The target is holo-[acyl-carrier-protein] synthase from Spirochaetota.

Target sequence: MSNIYGIGVDAVVIERMQAPALTEHAVGRLFHPSEVAQAKVLEGRRRAEFLASRFAAKEAFAKALGTGFRNLIPSDIAVVVDGQGKPSIQLSGAAVDRLDAARMVIHLSITHEGPMALAFVVIETSGGVDGES

Starting minibinder sequence: MKKIEDVFEEEVEKFIKENGLNLDNNREGMMKVFIFFDDFVQNKVGVSPKDPDLSAFFEYIWKKIMFPDSVDYEEIKKDILDFLEKLEKKLNQ

Predicted starting complex, target first:
Amino acid sequence: MSNIYGIGVDAVVIERMQAPALTEHAVGRLFHPSEVAQAKVLEGRRRAEFLASRFAAKEAFAKALGTGFRNLIPSDIAVVVDGQGKPSIQLSGAAVDRLDAARMVIHLSITHEGPMALAFVVIETSGGVDGES
Amino acid sequence: MKKIEDVFEEEVEKFIKENGLNLDNNREGMMKVFIFFDDFVQNKVGVSPKDPDLSAFFEYIWKKIMFPDSVDYEEIKKDILDFLEKLEKKLNQ
Repeated sequence: MSNIYGIGVDAVVIERMQAPALTEHAVGRLFHPSEVAQAKVLEGRRRAEFLASRFAAKEAFAKALGTGFRNLIPSDIAVVVDGQGKPSIQLSGAAVDRLDAARMVIHLSITHEGPMALAFVVIETSGGVDGES
Repeated sequence: MKKIEDVFEEEVEKFIKENGLNLDNNREGMMKVFIFFDDFVQNKVGVSPKDPDLSAFFEYIWKKIMFPDSVDYEEIKKDILDFLEKLEKKLNQ
């Protein structure tokens, strides 16, 4: 039996990702290298939508996980898209060990409408629930 | 001897003046100051960009600059100086 470990939702105003204050320095600090590379070939609204959706996914994941980003490095969280266009979260660094130990499965849905990008994350655990203190 | 936060404050004021930055409710100027801070901590203090505390602080301030309708330099400067004070204590243990 699996249990819901947590859920998270986040919405990002796409236009904030078009602001001149969004710099390549900040993008490199906050996004996975694969996402940085993808953003480099995008411009304007499409780039802003891409960055907003990936940031919303990272925020929604952090909320579902419940520890916030202090234990995670945002650039170690990547949104990857499969051959069918389905997005998912891929982790690296110390976050992988946490997921493996807790037997967590991450579900992600992303959409955008008008001014907003939105992400919804559900984290399941399988095989039981450990006590938390 | 000079504390990390005092060195930063001296250097950032020079940086602001030399680049003519506008910090009056101005995201572009604010982000330049914040990037200067991030470079200072990495290059002058030697903290890894992958350090969890620095990464969490970077995201925290970045959101304060990017998402509200307005930005307040004195509030963000205080947050930065508080972070540096804590970092100074951590590194001296």

All structures and outcomes here are predicted rather than measured, and real binding may differ.

## Design 1: R27M

What happens when R27M puts methionine in place of arginine in the binder's second helix?

Predicted binding is reduced, and the starting design is kept. Binder Arg27 sits near the like-charged target Arg16, whereas methionine is neutral and rests against target Ala21. Elsewhere, binder Glu59 and Phe67 lose contact with target Phe55, and Phe67 loses its backbone hydrogen bond to target Arg16. These losses may outweigh any relief from repulsion.

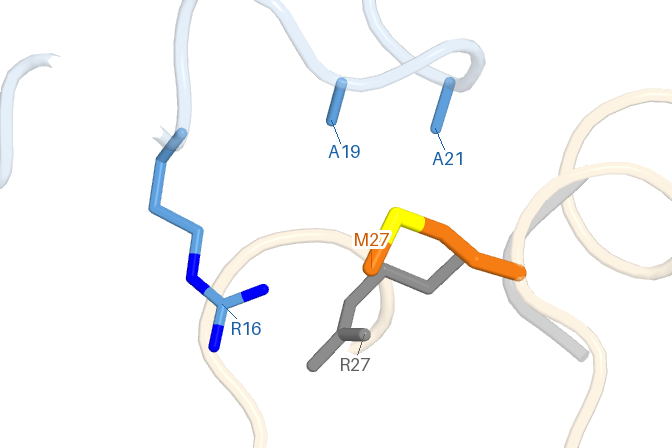
R27M is shown with the old side chain in gray, the new one in orange, and target Arg16, Ala19 and Ala21 in blue. Each close-up shows one of several predicted models, with close polar atoms joined by dashes; a bond that most other predictions lack is treated as absent in the text.

## Design 2: L54F/F58W

How do the larger side chains of L54F/F58W fare in the third helix?

The calculation strongly disfavors the pair, and it is dropped. Binder position 54 only grazes target Arg29 with either side chain. Binder Phe58 lies against target His25, Ala26, Arg29 and Leu30, and tryptophan keeps all but His25. Binder Ile35 also loses His25, and binder Pro49 loses its backbone hydrogen bond to Arg29. Extra bulk may disturb the fit, though neither change can be blamed alone.

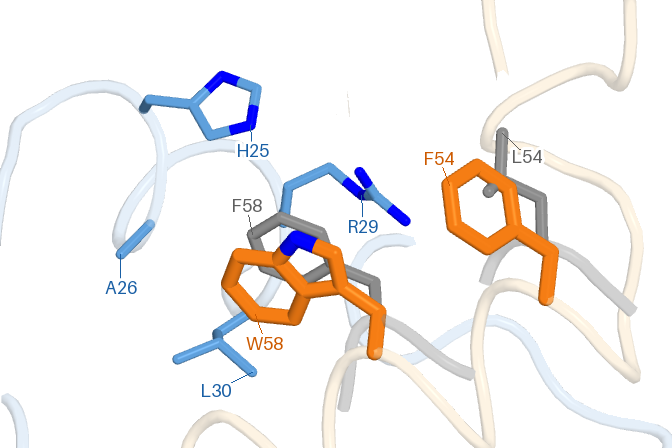
L54F/F58W is shown with target His25, Ala26, Arg29 and Leu30.

## Design 3: R27W/E59R

What follows from R27W/E59R, which adds a ring to the second helix and reverses a charge in the third?

This combination is expected to hurt, so the starting design stays. Binder Arg59 forms a salt bridge with the target's Glu59, replacing a like-charge pairing, and touches target Phe69 and Pro74. Binder Trp27 meets target Ala19. Among other losses, the salt bridge from binder Asp69 to target Arg16 disappears. The separate effect of each change is unknown.

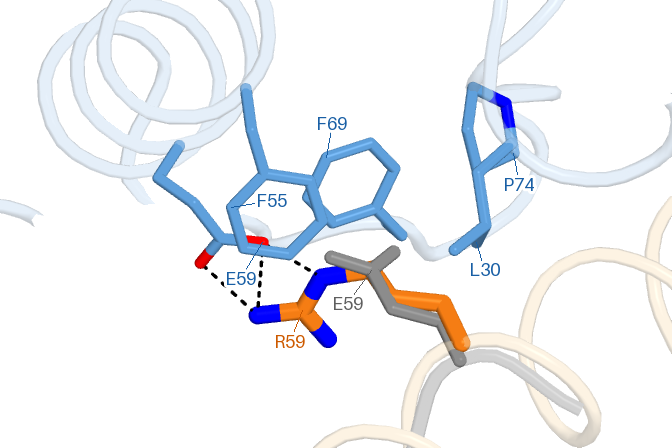
E59R is shown with target Leu30, Phe55, Glu59, Phe69 and Pro74.

## Design 4: R27Y

How does an aromatic side chain at position 27 do by itself, as R27Y?

Predicted binding is greatly reduced, and Arg27 is retained. Tyrosine finds no lasting contact with the target, while binder Ile35, Lys50 and Glu59 lose their respective contacts with target Thr23, Ile73 and Phe55. As with methionine, the losses lie elsewhere, suggesting that this position influences how the whole binder sits.

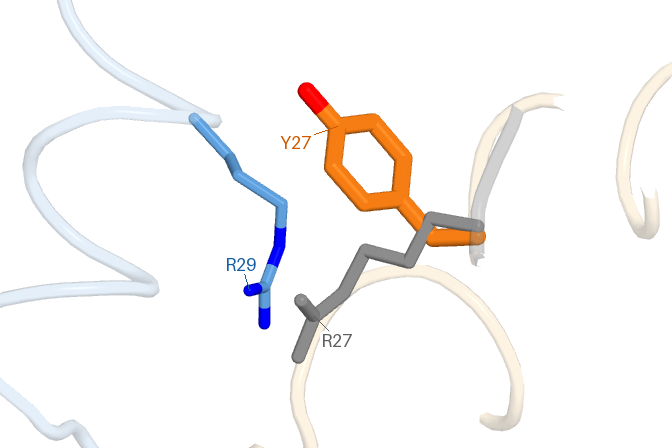
R27Y is shown with target Arg29, with the old binder overlaid on the new pose.

## Design 5: E59V

What does E59V do by placing a small nonpolar side chain in the third helix?

The change is expected to help, and this becomes the best design so far. The binder's glutamate touches target Leu30, Phe55 and Phe69, but also brings its negative charge close to the target's Glu59. Valine nestles against target Phe69 and Pro74, and binder Lys63 now packs against target Glu59. Removing repulsion on a largely hydrophobic patch probably outweighs the lost contacts, including that of binder Ser55 with target Ile73.

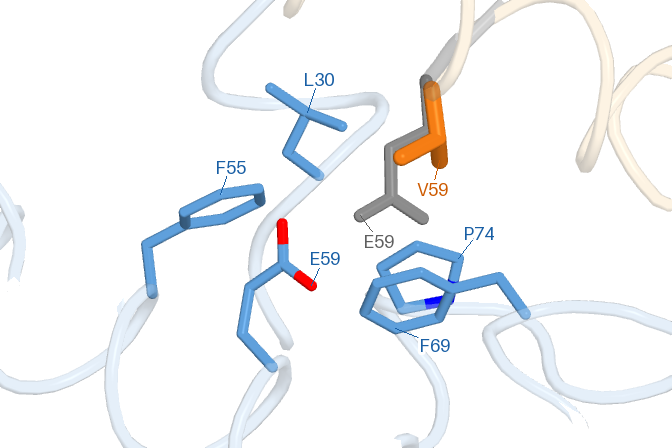
E59V is shown with target Leu30, Phe55, Glu59, Phe69 and Pro74.

## Design 6: R27L/D38L

What if R27L/D38L turns two charged residues of the second helix into leucines?

The pair is strongly disfavored relative to the best design so far and is set aside. Binder Asp38 makes a hydrogen bond to target His25 and a salt bridge with target Arg29, neither of which a leucine side chain can supply. The variant cannot be placed reliably on the target, so its contacts are unknown, and either change may contribute.

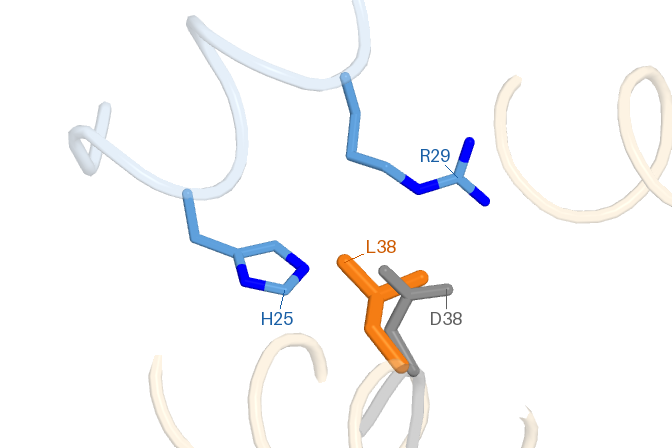
D38L is shown with target His25 and Arg29, with the variant overlaid on the earlier design's pose.

## Design 7: E28D

Does shortening an acidic side chain in the second helix, through E28D, matter?

Predicted binding is essentially unchanged, and Glu28 stays. The binder's glutamate leans on target Pro20, while aspartate instead forms a hydrogen bond to the backbone of target Ala21. These ways of holding the target loop appear to be worth about the same.

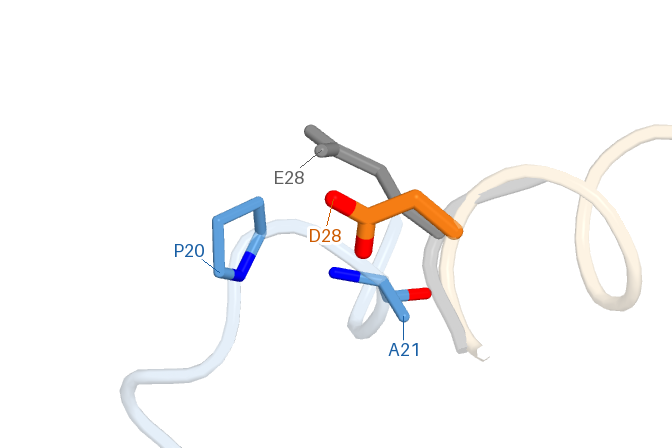
E28D is shown with target Pro20 and Ala21.

## Design 8: D39G

What is the effect of D39G, which removes a side chain from the second helix?

The calculation shows no clear preference, so the change is not kept. Binder Asp39 only brushes target His25, and glycine has no stable contact. Neighboring binder Asp38 loses its packing against His25 but keeps its polar interactions. Asp39 seems to add little to the interface.

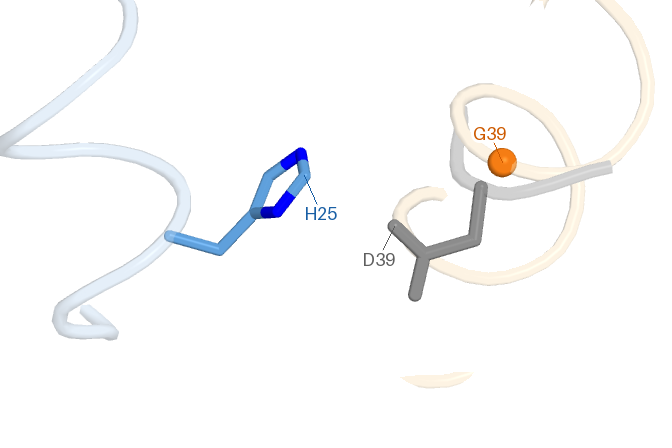
D39G is shown with target His25.

## Design 9: E28Q

How does E28Q fare, keeping the length of the side chain but removing its charge?

It is expected neither to help nor to hurt, and Glu28 is retained. Glutamine preserves the contact with target Pro20 and also reaches target Ala21. Together with E28D, this suggests that binder position 28 accepts several polar side chains and does not need a negative charge.

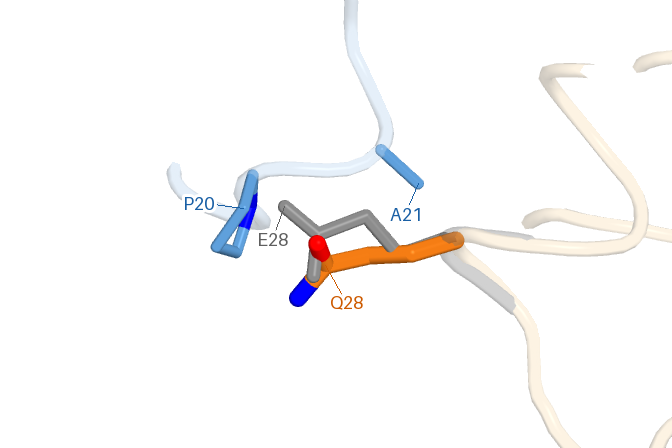
E28Q is shown with target Pro20 and Ala21.

## Design 10: W62Q

What happens when W62Q exchanges a large ring in the third helix for a polar amide?

Predicted binding stays about level, and Trp62 remains. Tryptophan covers target Met17, Leu22, Leu30 and Phe55. Glutamine gives these up, but touches target Ala26 and hydrogen-bonds to the backbone of target Ala21. Binder Met31 and Met66 gain contacts with target Thr23 and Met17, respectively, and binder Pro68 gains a backbone hydrogen bond to target Arg16. These gains may offset the lost hydrophobic packing.

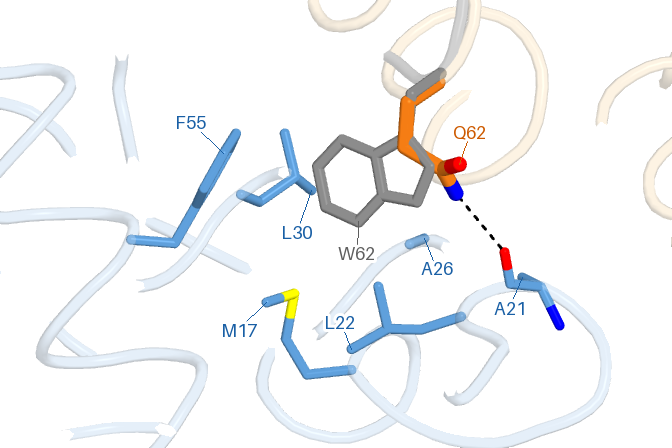
W62Q is shown with target Met17, Ala21, Leu22, Ala26, Leu30 and Phe55.

## Design 11: I35W

How does the interface respond to I35W, a larger hydrophobic residue in the second helix?

This change is expected to hurt considerably and is discarded. Binder Ile35 touches target His25, and tryptophan reaches target Ala26 as well. However, binder Asp38 and Phe58 stop packing against His25, and binder Pro49 loses its backbone hydrogen bond to target Arg29. The ring probably displaces its neighbors, at a cost that a new contact between binder Pro52 and target Asn71 does not repay.

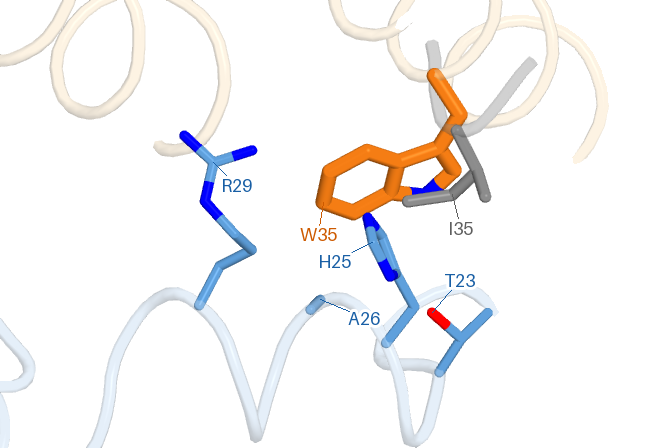
I35W is shown with target Thr23, His25, Ala26 and Arg29.

## Design 12: I35D

What about I35D, a short acidic residue at the same position?

Predicted binding is improved, and the best design so far now carries I35D/E59V. Aspartate keeps isoleucine's contact with target His25, and it also touches target Thr23 and forms a hydrogen bond with it. A compact hydrogen-bond acceptor appears to suit these polar target residues better than isoleucine or tryptophan does.

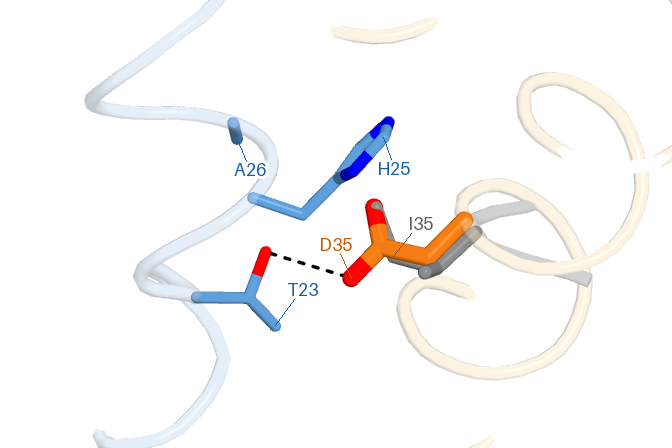
I35D is shown with target Thr23, His25 and Ala26.

## Design 13: G29A/F34L

What comes of G29A/F34L, which adds a methyl group and removes a ring in the second helix?

The pair leaves predicted binding about the same and is not carried forward. Neither binder position has a persistent contact with the target, before or after. Binder Pro52 gains a contact with target Asn71 while binder Pro49 loses its packing against target Arg29, apparently with little net effect.

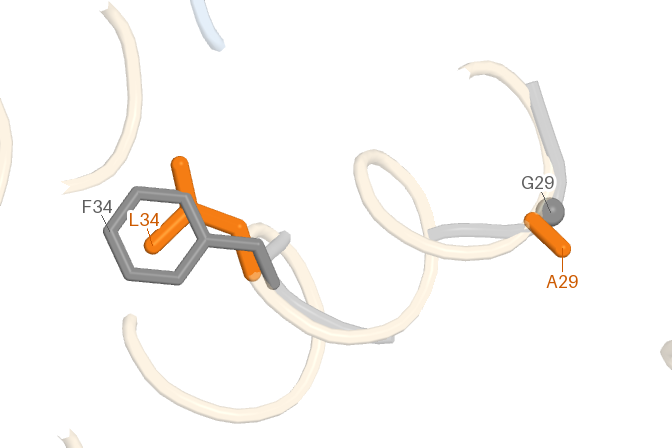
G29A/F34L is shown, with no target residue near enough to be drawn.

## Design 14: D38S

How does a small neutral hydroxyl compare with a carboxylate in D38S?

Serine is strongly disfavored by the calculation, so Asp38 stays. Binder Ser38 hydrogen-bonds to target His25 and Arg29, but cannot reproduce aspartate's salt bridge with Arg29. Binder Pro49 also loses its backbone hydrogen bond to Arg29, and binder Phe58 loses His25. New contacts, including a hydrogen bond from binder Gln42 to Arg29, do not compensate, which suggests that the charge itself matters.

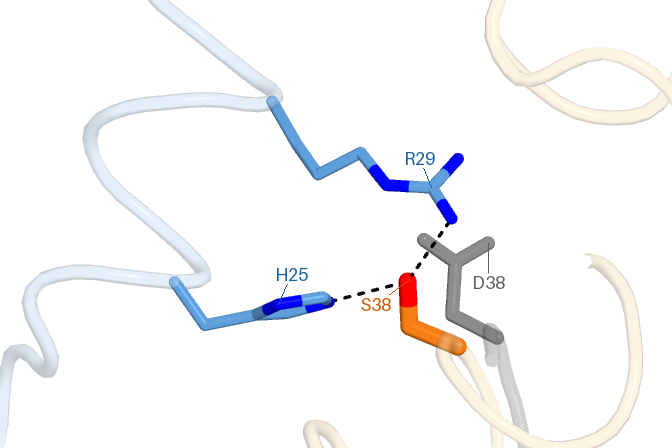
D38S is shown with target His25 and Arg29.

## Design 15: D38A

What happens when D38A leaves only a methyl group there?

Predicted binding is sharply reduced, and the change is dropped. Alanine's side chain can offer neither a hydrogen bond to target His25 nor a salt bridge to target Arg29. No dependable arrangement of the complex emerges, so new contacts cannot be described. The outcome fits a need for aspartate's charge, as do the serine and leucine designs.

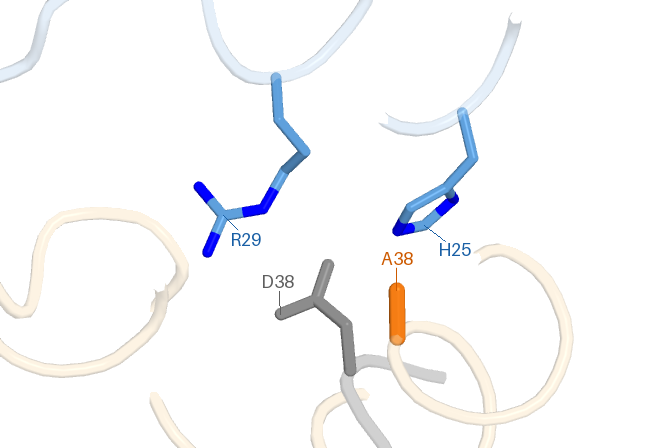
D38A is shown with target His25 and Arg29, with the variant overlaid on the earlier design's pose.

## Design 16: E5K/W62F

How does E5K/W62F fare, with a charge reversal in the first helix and a smaller ring in the third?

The calculation favors the pair, and both changes join the best design so far. Binder Phe62 keeps tryptophan's contacts with target Met17, Leu22, Leu30 and Phe55 and adds target Ala26, although binder Arg27 loses target Ala21. Binder position 5 makes no lasting target contact in either form. A better fit of the smaller ring is plausible, but neither change is tested alone.

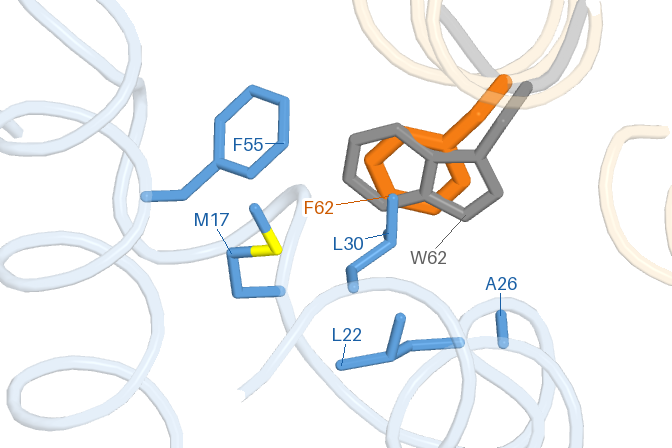
W62F is shown with target Met17, Leu22, Ala26, Leu30 and Phe55.

## Design 17: Q42I

What does Q42I do by making a polar position in the second helix hydrophobic?

Predicted binding is practically unchanged, and Gln42 is kept. Both side chains only skim target Arg29, and binder Pro49 loses its packing against that residue. Position 42 seems too peripheral for this exchange to matter.

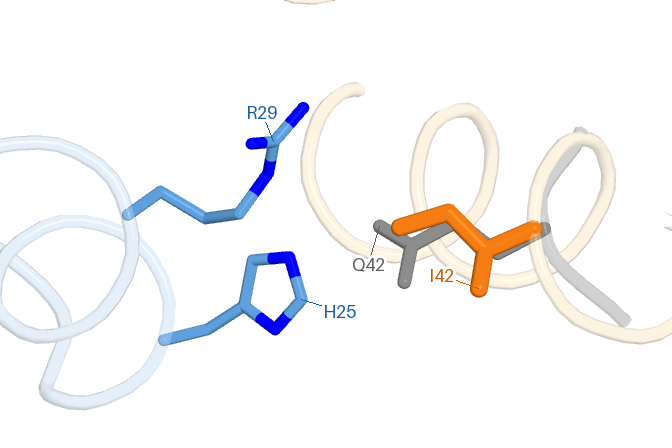
Q42I is shown with target His25 and Arg29.

## What the predictions favor

The best design overall carries E5K/I35D/E59V/W62F, and its predicted binding is greatly improved over the start.

Final sequence: MKKIKDVFEEEVEKFIKENGLNLDNNREGMMKVFDFFDDFVQNKVGVSPKDPDLSAFFVYIFKKIMFPDSVDYEEIKKDILDFLEKLEKKLNQ

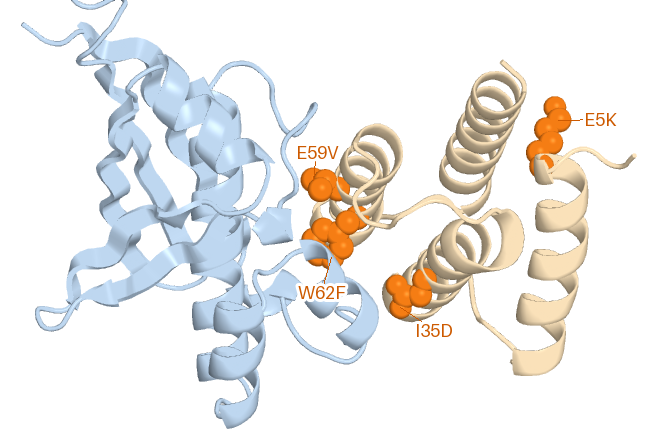
The final complex is shown with the target in pale blue, the binder in pale orange, and the side chains of E5K/I35D/E59V/W62F as orange spheres.

On the binder's second helix, the predictions favor short acidic side chains facing the target's polar residues. Binder Asp35 hydrogen-bonds to target Thr23, and binder Asp38 engages target His25 and Arg29, with binder Pro49 also holding Arg29.

On the third helix, they favor hydrophobic side chains of moderate size. Binder Phe58 lies against target His25, Ala26, Arg29 and Leu30, and binder Val59 meets target Phe69 and Pro74. Binder Phe62 covers the patch around target Leu22 and Phe55, although glutamine does about as well as tryptophan there. Binder Met66 and Phe67 extend this surface, while binder Lys50, Lys63 and Asp69 form salt bridges with target Asp76, Glu59 and Arg16, respectively. These supporting residues are never varied, so their importance is untested.

The predictions argue against removing the charge at binder position 38, placing tryptophan at 35, enlarging 54 and 58 together, or leaving glutamate at 59. They also favor Arg27 over the nonpolar and aromatic replacements tried, despite its closeness to target Arg16. Binder positions 28, 29, 34, 39 and 42 tolerate the changes tried with little predicted effect.